# Side-chain swaps in a minibinder against phosphoribosyl-AMP cyclohydrolase

The target is phosphoribosyl-AMP cyclohydrolase.

Target sequence: MQIDFSKLDGLIPAVVQDDDSNEVLMVGFMNEEALARTRASGFATFFSRTRNTMWMKGETSGNLLKVRRLLIDCDVDTVLVRVERLGDGNVCHTGERTCFFRTLDEMTPDADRQLVEQAR

Starting binder sequence: QSLEQELERKYRMYRFVTKQLIIFIKKLRVRREELKQQLAQIPDQQSPEWQRLQAELEDTIDKISSTIQTKKNFKALHEGDVREIKRRMAQQ

Computed backbone of the complex, before any changes:
């Protein structure tokens, strides 16, 4: 069985979920190398299309995401990363526990555009 | 960026990540000892509170073991990365 990276130009979505609380923490993207590094290091590592580079979540803040389980969806094109949160446990760059802390009903058009860019 | 700069960044990341793993292990060990003390104060091992604390203790022990293994795996990955960078430097 091979993971299907073809649908997003060499990337798959990576849904990140706290293994204890089941909270969805963030969504990132992985190419083949980022997934391989995630498996080898035990830390969630993503690929940024904007920077064209890999990055290990928490590598500068200390809020690392230690992998407990990796699951693949039925279409073999989306990974679920179940993690333990290290450091102070805040995942979002704004300081919150998860990246999903605002409702769309409260958003303006400029903020909606920025949220979509961050999720990519 | 030079291969020397890449090597230095690899060592900085290794030290930083390793430090975070050590901090996490220490926190887990403190919690493990707290749970042992709390369990010793509850004589009824069939009570829901005893069973909940025992399950948390087992989970904490598992997390310590898993984190130690992660530290070992990360060290091995780091050593492999360093060997490759040094191999490339020797080819210049």
């Amino acid at each position: 069985m091979q993971i299907d990276f073809s649908k997003l130009d060499g990337l798959i979505p990576a849904v990140v979920q706290d293994d204890d609380s089941n909270e969805v923490l963030m969504v990132g993207f992985m190419n083949e190398e980022a997934l391989a590094r995630t498996r080898a290091s035990g830390f969630a590592t993503f690929f940024s299309r904007t920077r064209n580079t890999m990055w290990m979540k928490g590598e500068t803040s200390g809020n690392l995401l230690k992998v407990r389980r990796l699951l693949i969806d039925c279409d073999v094109d989306t990974v679920l990363v179940r993690v333990e949160r290290l450091g102070d446990g805040n995942v979002c760059h704004t300081g919150e526990r998860t990246c999903f802390f605002r409702t769309l009903d409260e958003m303006t058009p400029d903020a909606d555009r920025q949220l979509v860019e961050q999720a990519r | 960026q030079s291969l020397e700069q890449e090597l230095e960044r690899k060592y900085r990341m290794y030290r930083f990540v390793t430090k975070q793993l050590i901090i996490f292990i220490k926190k887990l060990r403190v919690r493990r000892e707290e749970l042992k003390q709390q369990l010793a104060q509850i004589p009824d091992q069939q009570s829901p509170e005893w069973q909940r604390l025992q399950a948390e203790l087992e989970d904490t022990i598992d997390k310590i073991s898993s984190t130690i293994q992660t530290k070992k795996n990360f060290k091995a990955l780091h050593e492999g990365d360093v060997r490759e960078i040094k191999r490339r430097m020797a080819q210049q």

Every structure and outcome here reflects a computational prediction of the interface, and none comes from a laboratory measurement.

## 1. L77→P

The swap L77→P, in binder helix 2, is predicted to diminish binding sharply relative to the starting design. Leucine rests against target R37, A40 and S41, whereas the proline variant cannot be placed reliably on the target. Proline lacks a backbone amide hydrogen and probably distorts this stretch of helix. L77 stays.

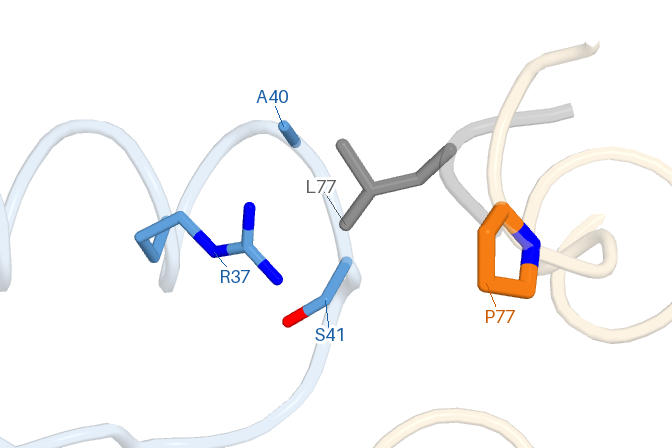
L77→P laid onto the earlier design's pose, with the old side chain in gray, the new one in orange and target R37, A40 and S41 in blue. In every panel, a dashed line is a polar contact in that particular model; the text counts only contacts that most of the models share.

## 2. K63→E

With K63→E in helix 2, the variant underperforms badly in silico and is dropped. Lysine forms a salt bridge with target D20 and touches E84, although it also lies near the target's positive R68. Glutamate leaves the binding mode uncertain, plausibly because both acidic neighbors now repel it.

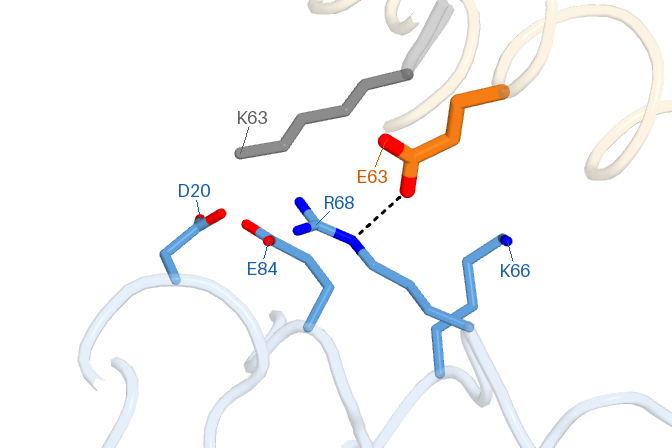
K63→E beside target D20, K66, R68 and E84.

## 3. F24→L

F24→L, in helix 1, is predicted to be harmful. The phenylalanine ring lies against target E84 and L86, and with leucine no dependable complex emerges. A smaller, branched side chain may cover this patch less well than a flat ring. The starting design remains the current lead.

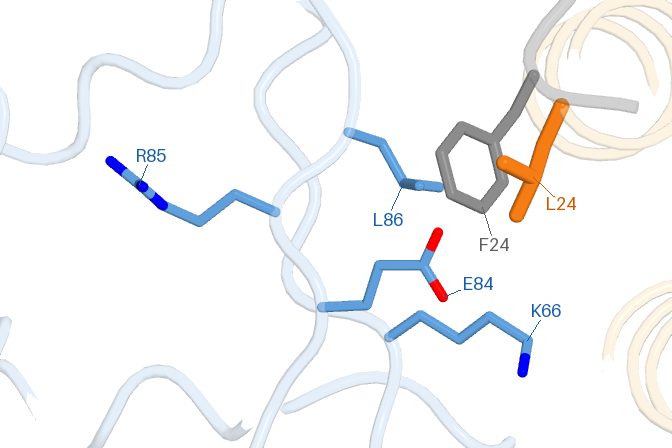
F24→L near target K66, E84, R85 and L86.

## 4. D59→N

The helix 2 variant D59→N outperforms the starting design in silico and becomes the current lead. Aspartate holds a negative charge close to target D20, while asparagine hydrogen-bonds to that residue. The gain likely comes from turning a repulsion into an attraction with almost no change in size.

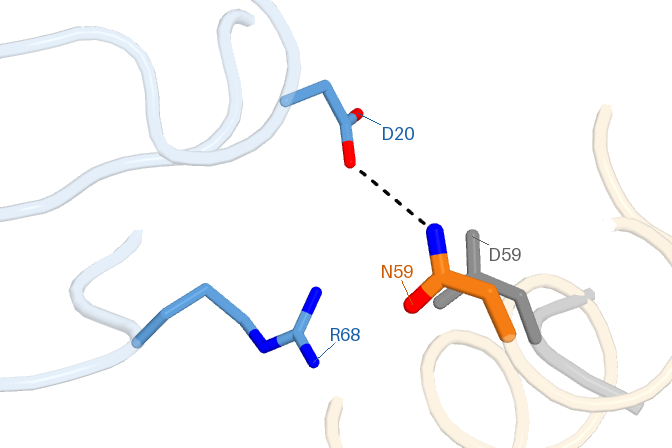
D59→N with target D20 and R68.

## 5. L21→I

L21→I, in helix 1, is predicted to boost binding greatly and joins N59 in the current lead. Both isomers contact target F43. Elsewhere, binder F16 picks up target S61, and binder F74 lies against target M56 while leaving S41 and F43. Isoleucine's branching may fit better beside the target ring, but the contacts do not explain so large a gain.

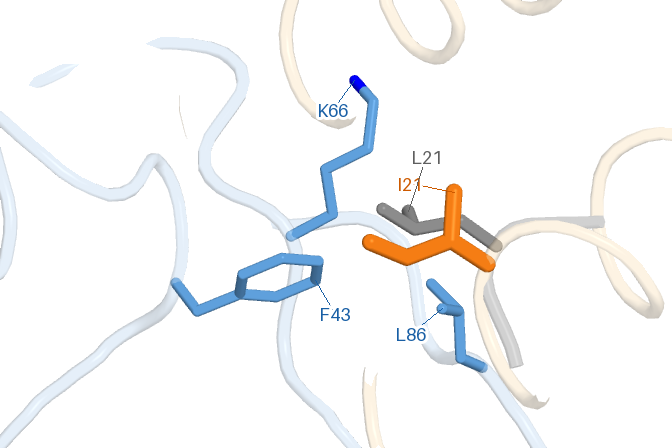
L21→I alongside target F43, K66 and L86.

## 6. D81→K

Reversing a charge in helix 2 through D81→K is predicted to be very harmful, so D81 is retained. Aspartate makes a salt bridge with target R37, and the lysine variant has no well-defined docked position. Putting a positive side chain opposite that arginine presumably replaces the ion pair with repulsion.

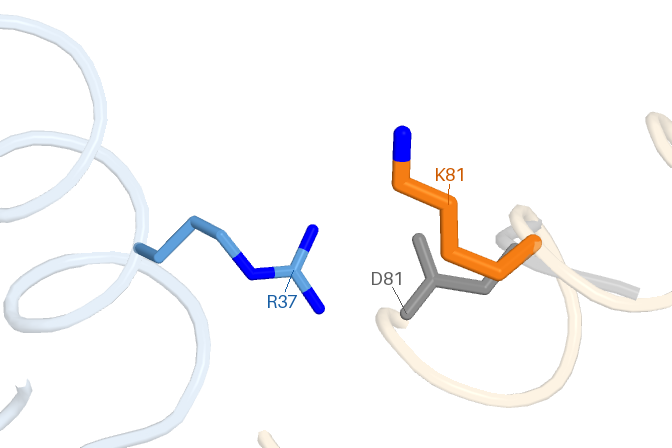
D81→K laid onto the earlier design's pose, with target R37.

## 7. F24→K

The F24→K variant underperforms the current lead by a wide margin in silico and is set aside. It removes the ring that meets target E84 and L86, and the resulting complex is too uncertain to interpret. Lysine could in principle pair with the glutamate, but a flexible charged chain appears to be a poor substitute for a ring.

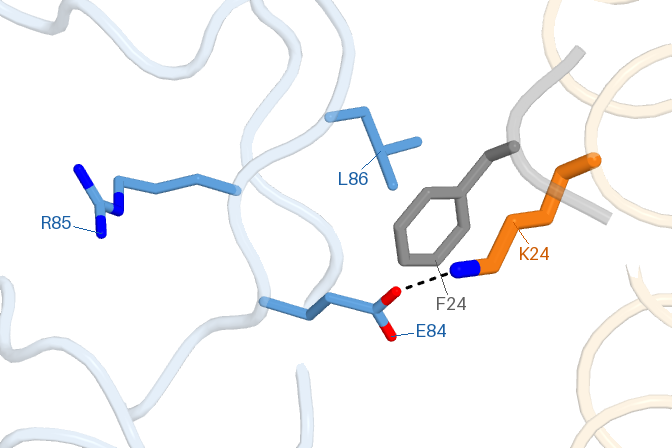
F24→K next to target E84, R85 and L86.

## 8. I22→P

I22→P, in helix 1, is predicted to be harmless but brings no benefit, and I22 stays. Neither residue keeps a consistent contact with the target. Binder N59 and S66 gain hydrogen bonds to target R68, among other shifts that leave the outcome unchanged. Proline usually strains a helix, so this apparent tolerance deserves caution.

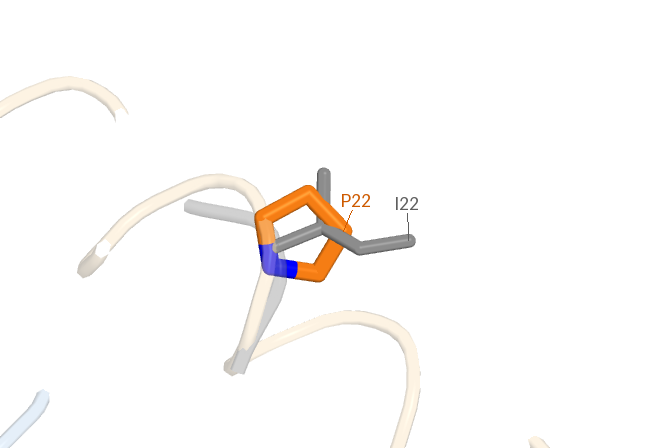
I22→P, with no target residue close enough to be drawn.

## 9. I21→W

Predicted binding diminishes steeply with I21→W, and the current lead keeps isoleucine. That residue sits against target F43, whereas the tryptophan variant finds no convincing placement. The indole is probably too bulky for a site that already seems to distinguish leucine from isoleucine.

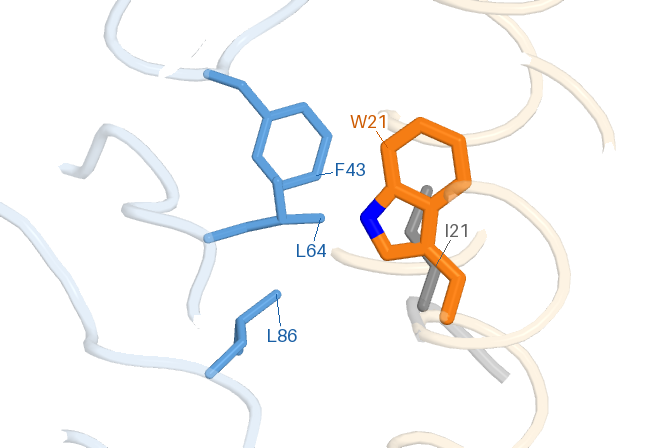
I21→W near target F43, L64 and L86.

## 10. F24→H

F24→H is predicted to be helpful and is carried forward with I21 and N59. Histidine preserves the ring's contacts with target E84 and L86 and adds a hydrogen bond to E84. Binder N59 and S66 also gain hydrogen bonds to target R68, and binder K63 no longer sits close to that like charge. A polar ring seems suited to this partly acidic, partly hydrophobic patch, although the changes around the arginine may contribute.

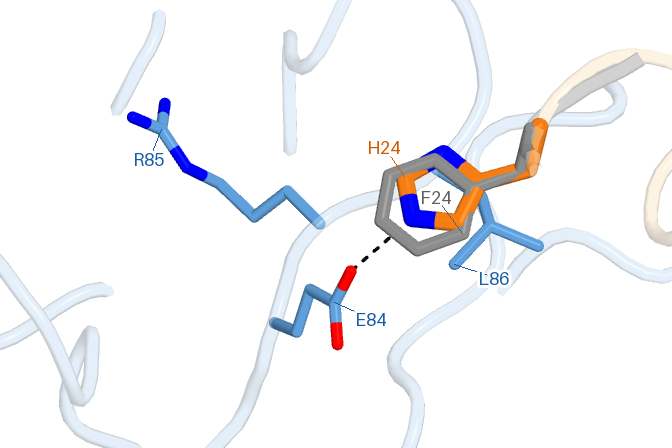
F24→H with target E84, R85 and L86.

## 11. H24→Y

In silico, H24→Y performs on a par with the current lead, which keeps histidine. Tyrosine retains the hydrogen bond to target E84 and the contact with L86, though it no longer nestles against E84. Binder S66 loses its bond to target R68. The tie suggests that either hydrogen-bonding ring can serve here.

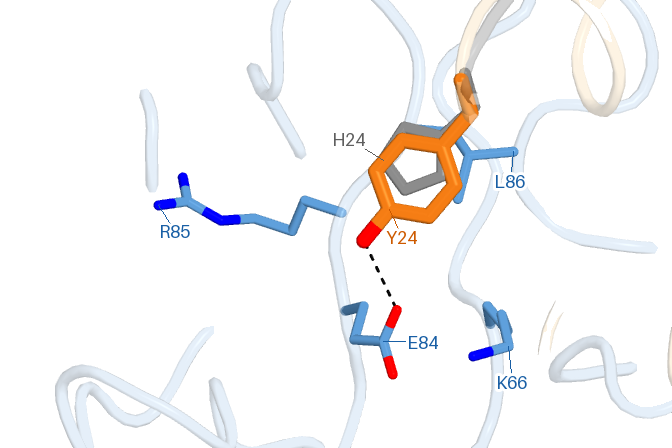
H24→Y beside target K66, E84, R85 and L86.

## 12. L77→Y

L77→Y leaves predicted binding about the same and is not adopted. Like leucine, tyrosine touches target R37, A40 and S41, and it also hydrogen-bonds to R37. Binder F74 regains target F43, while binder N59 loses its bond to target R68. The added hydrogen bond may be worth little, or these changes may offset one another.

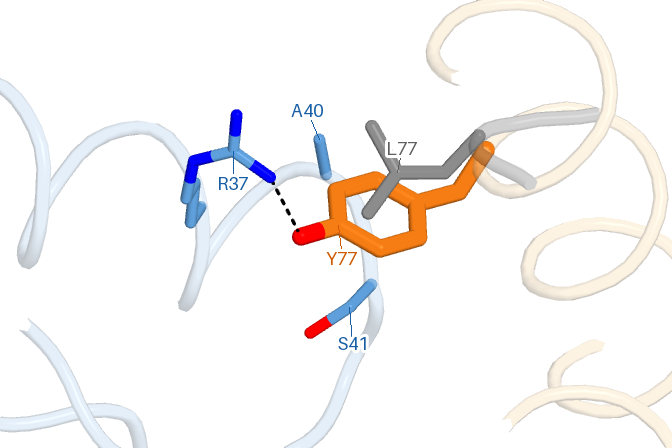
L77→Y alongside target R37, A40 and S41.

## 13. L77→A

Trimming the same side chain with L77→A is predicted to be harmless, with no gain to displace leucine. Alanine reaches target A40 but gives up R37 and S41. Since small and large residues both serve here, the damage from proline more likely reflects its backbone effect than the loss of leucine's contacts.

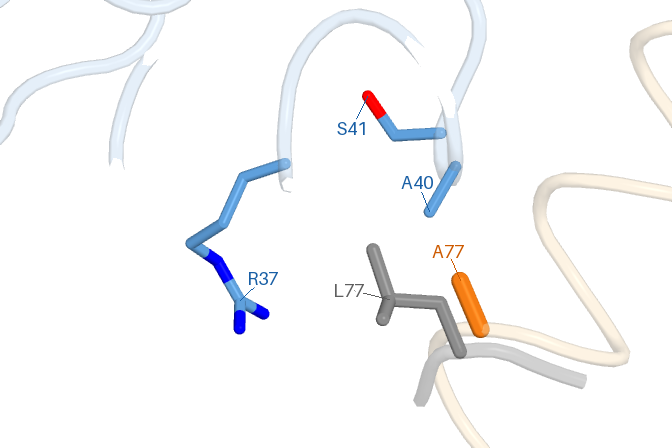
L77→A near target R37, A40 and S41.

## 14. T67→W

T67→W, in helix 2, underperforms severely in silico and is discarded. Threonine touches only target K66, while tryptophan also reaches F43, E84 and L86 and hydrogen-bonds to E84. However, binder H24 loses its packing against target E84, and hydrogen bonds disappear between binder K27 and the target G87 backbone and between binder N59 and target D20. The large ring may gain its contacts by pushing the surrounding interface out of position.

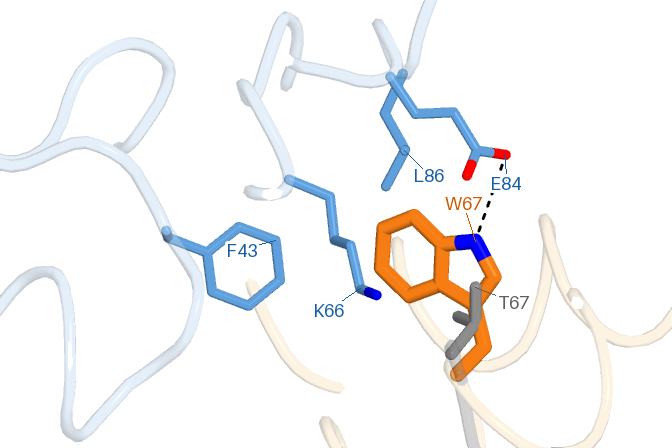
T67→W among target F43, K66, E84 and L86.

## 15. F16→E

The helix 1 swap F16→E is predicted to be neutral, and F16 remains. Phenylalanine spans the target loop from E59 to G62, whereas glutamate meets only G62. Losing this coverage has little apparent cost, which suggests that the ring contributes modestly or that a regained contact between binder F74 and target F43 compensates.

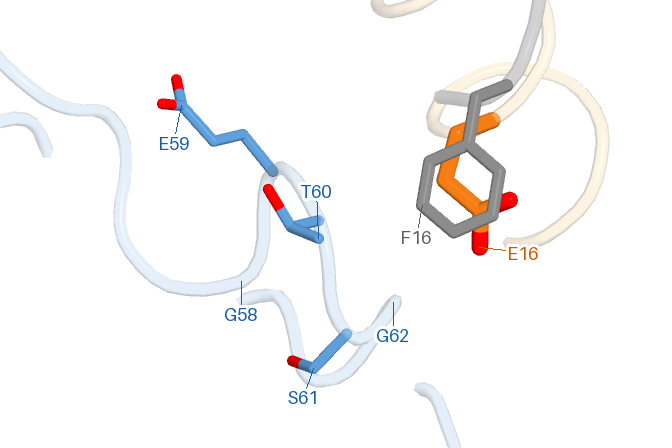
F16→E beside target G58, E59, T60, S61 and G62.

## 16. S66→T

With S66→T in helix 2, the variant roughly matches the current lead in silico and is not kept. Serine and threonine both hydrogen-bond to target K66 and R68, and the backbone of binder K63 gains a bond to target K66. The shared hydroxyl probably does the same job, with room for the extra methyl group.

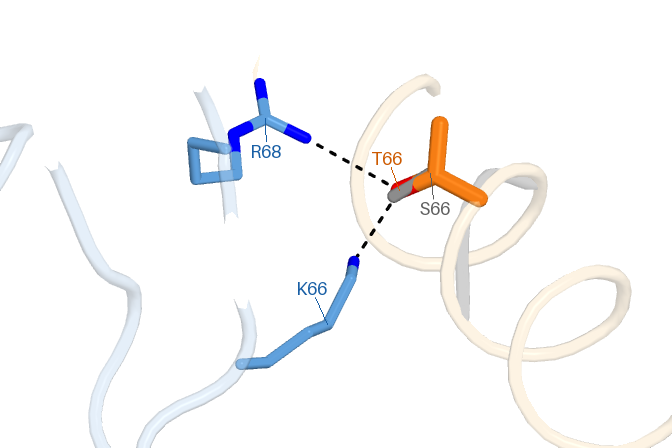
Binder S66→T with target K66 and R68.

## 17. T70→H

T70→H, in helix 2, is predicted neither to boost nor to diminish binding, so T70 stays. Histidine keeps threonine's contacts with target F43 and K66, and it also touches G42 and hydrogen-bonds to its backbone. Binder K27 and S66 lose their bonds to target G87 and R68, respectively, which may cancel the local gain.

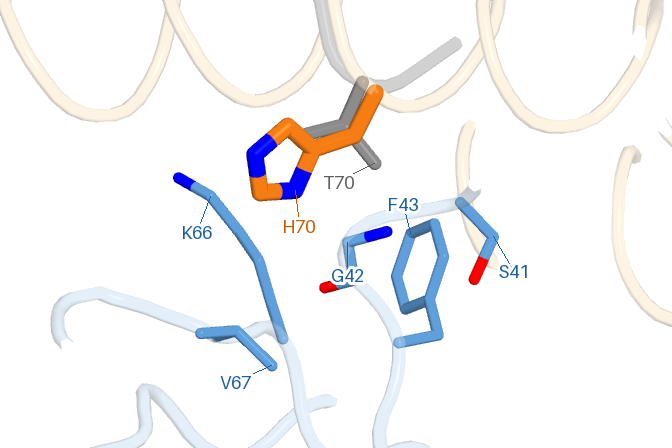
T70→H near target S41, G42, F43, K66 and V67.

## 18. T67→Q

The T67→Q swap is predicted to be harmless without improving on the current lead. Glutamine keeps the contact with target K66 and adds a hydrogen bond to target E84, while binder N59 loses its bond to target R68. Tryptophan also bonds to E84, so the contrast between the two points to bulk and rigidity as tryptophan's likely problem.

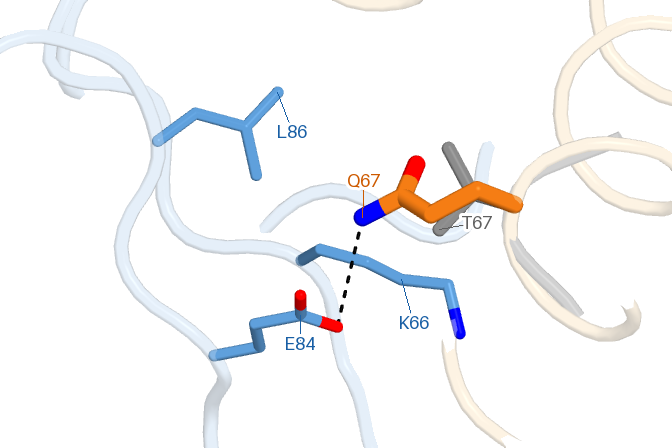
T67→Q next to target K66, E84 and L86.

## The final design and what the target favors

The best design overall carries L21→I, F24→H and D59→N. It far outperforms the starting design in silico, and its interface is predicted with confidence.

Final binder sequence: QSLEQELERKYRMYRFVTKQIIIHIKKLRVRREELKQQLAQIPDQQSPEWQRLQAELENTIDKISSTIQTKKNFKALHEGDVREIKRRMAQQ

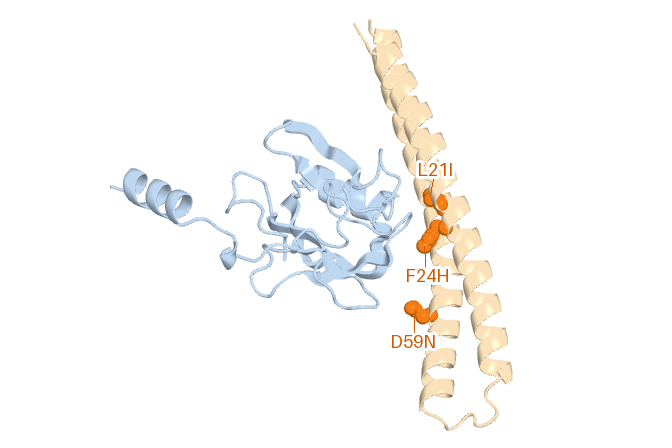
The whole final complex, with the target in pale blue, the binder in pale orange and the side chains that differ from the start as orange spheres.

On helix 1, the predictions favor a precise fit. Binder position 21, against target F43, does far better with isoleucine than with leucine or tryptophan. Binder position 24 does best with histidine or tyrosine, rings that touch target L86 and hydrogen-bond to target E84, and it does poorly with leucine or lysine.

On helix 2, they favor complementary polar groups: a neutral amide at binder position 59 and a positive side chain at 63, both facing target D20, and an acid at 81 facing target R37. Binder positions 16, 66, 70 and 77 are more permissive, and extra hydrogen bonds from 67, 70 or 77 bring no predicted benefit.

The changes to avoid, by these predictions, are charge reversal at binder positions 63 and 81, tryptophan at 21 and 67, loss of the ring at 24, and proline at 77.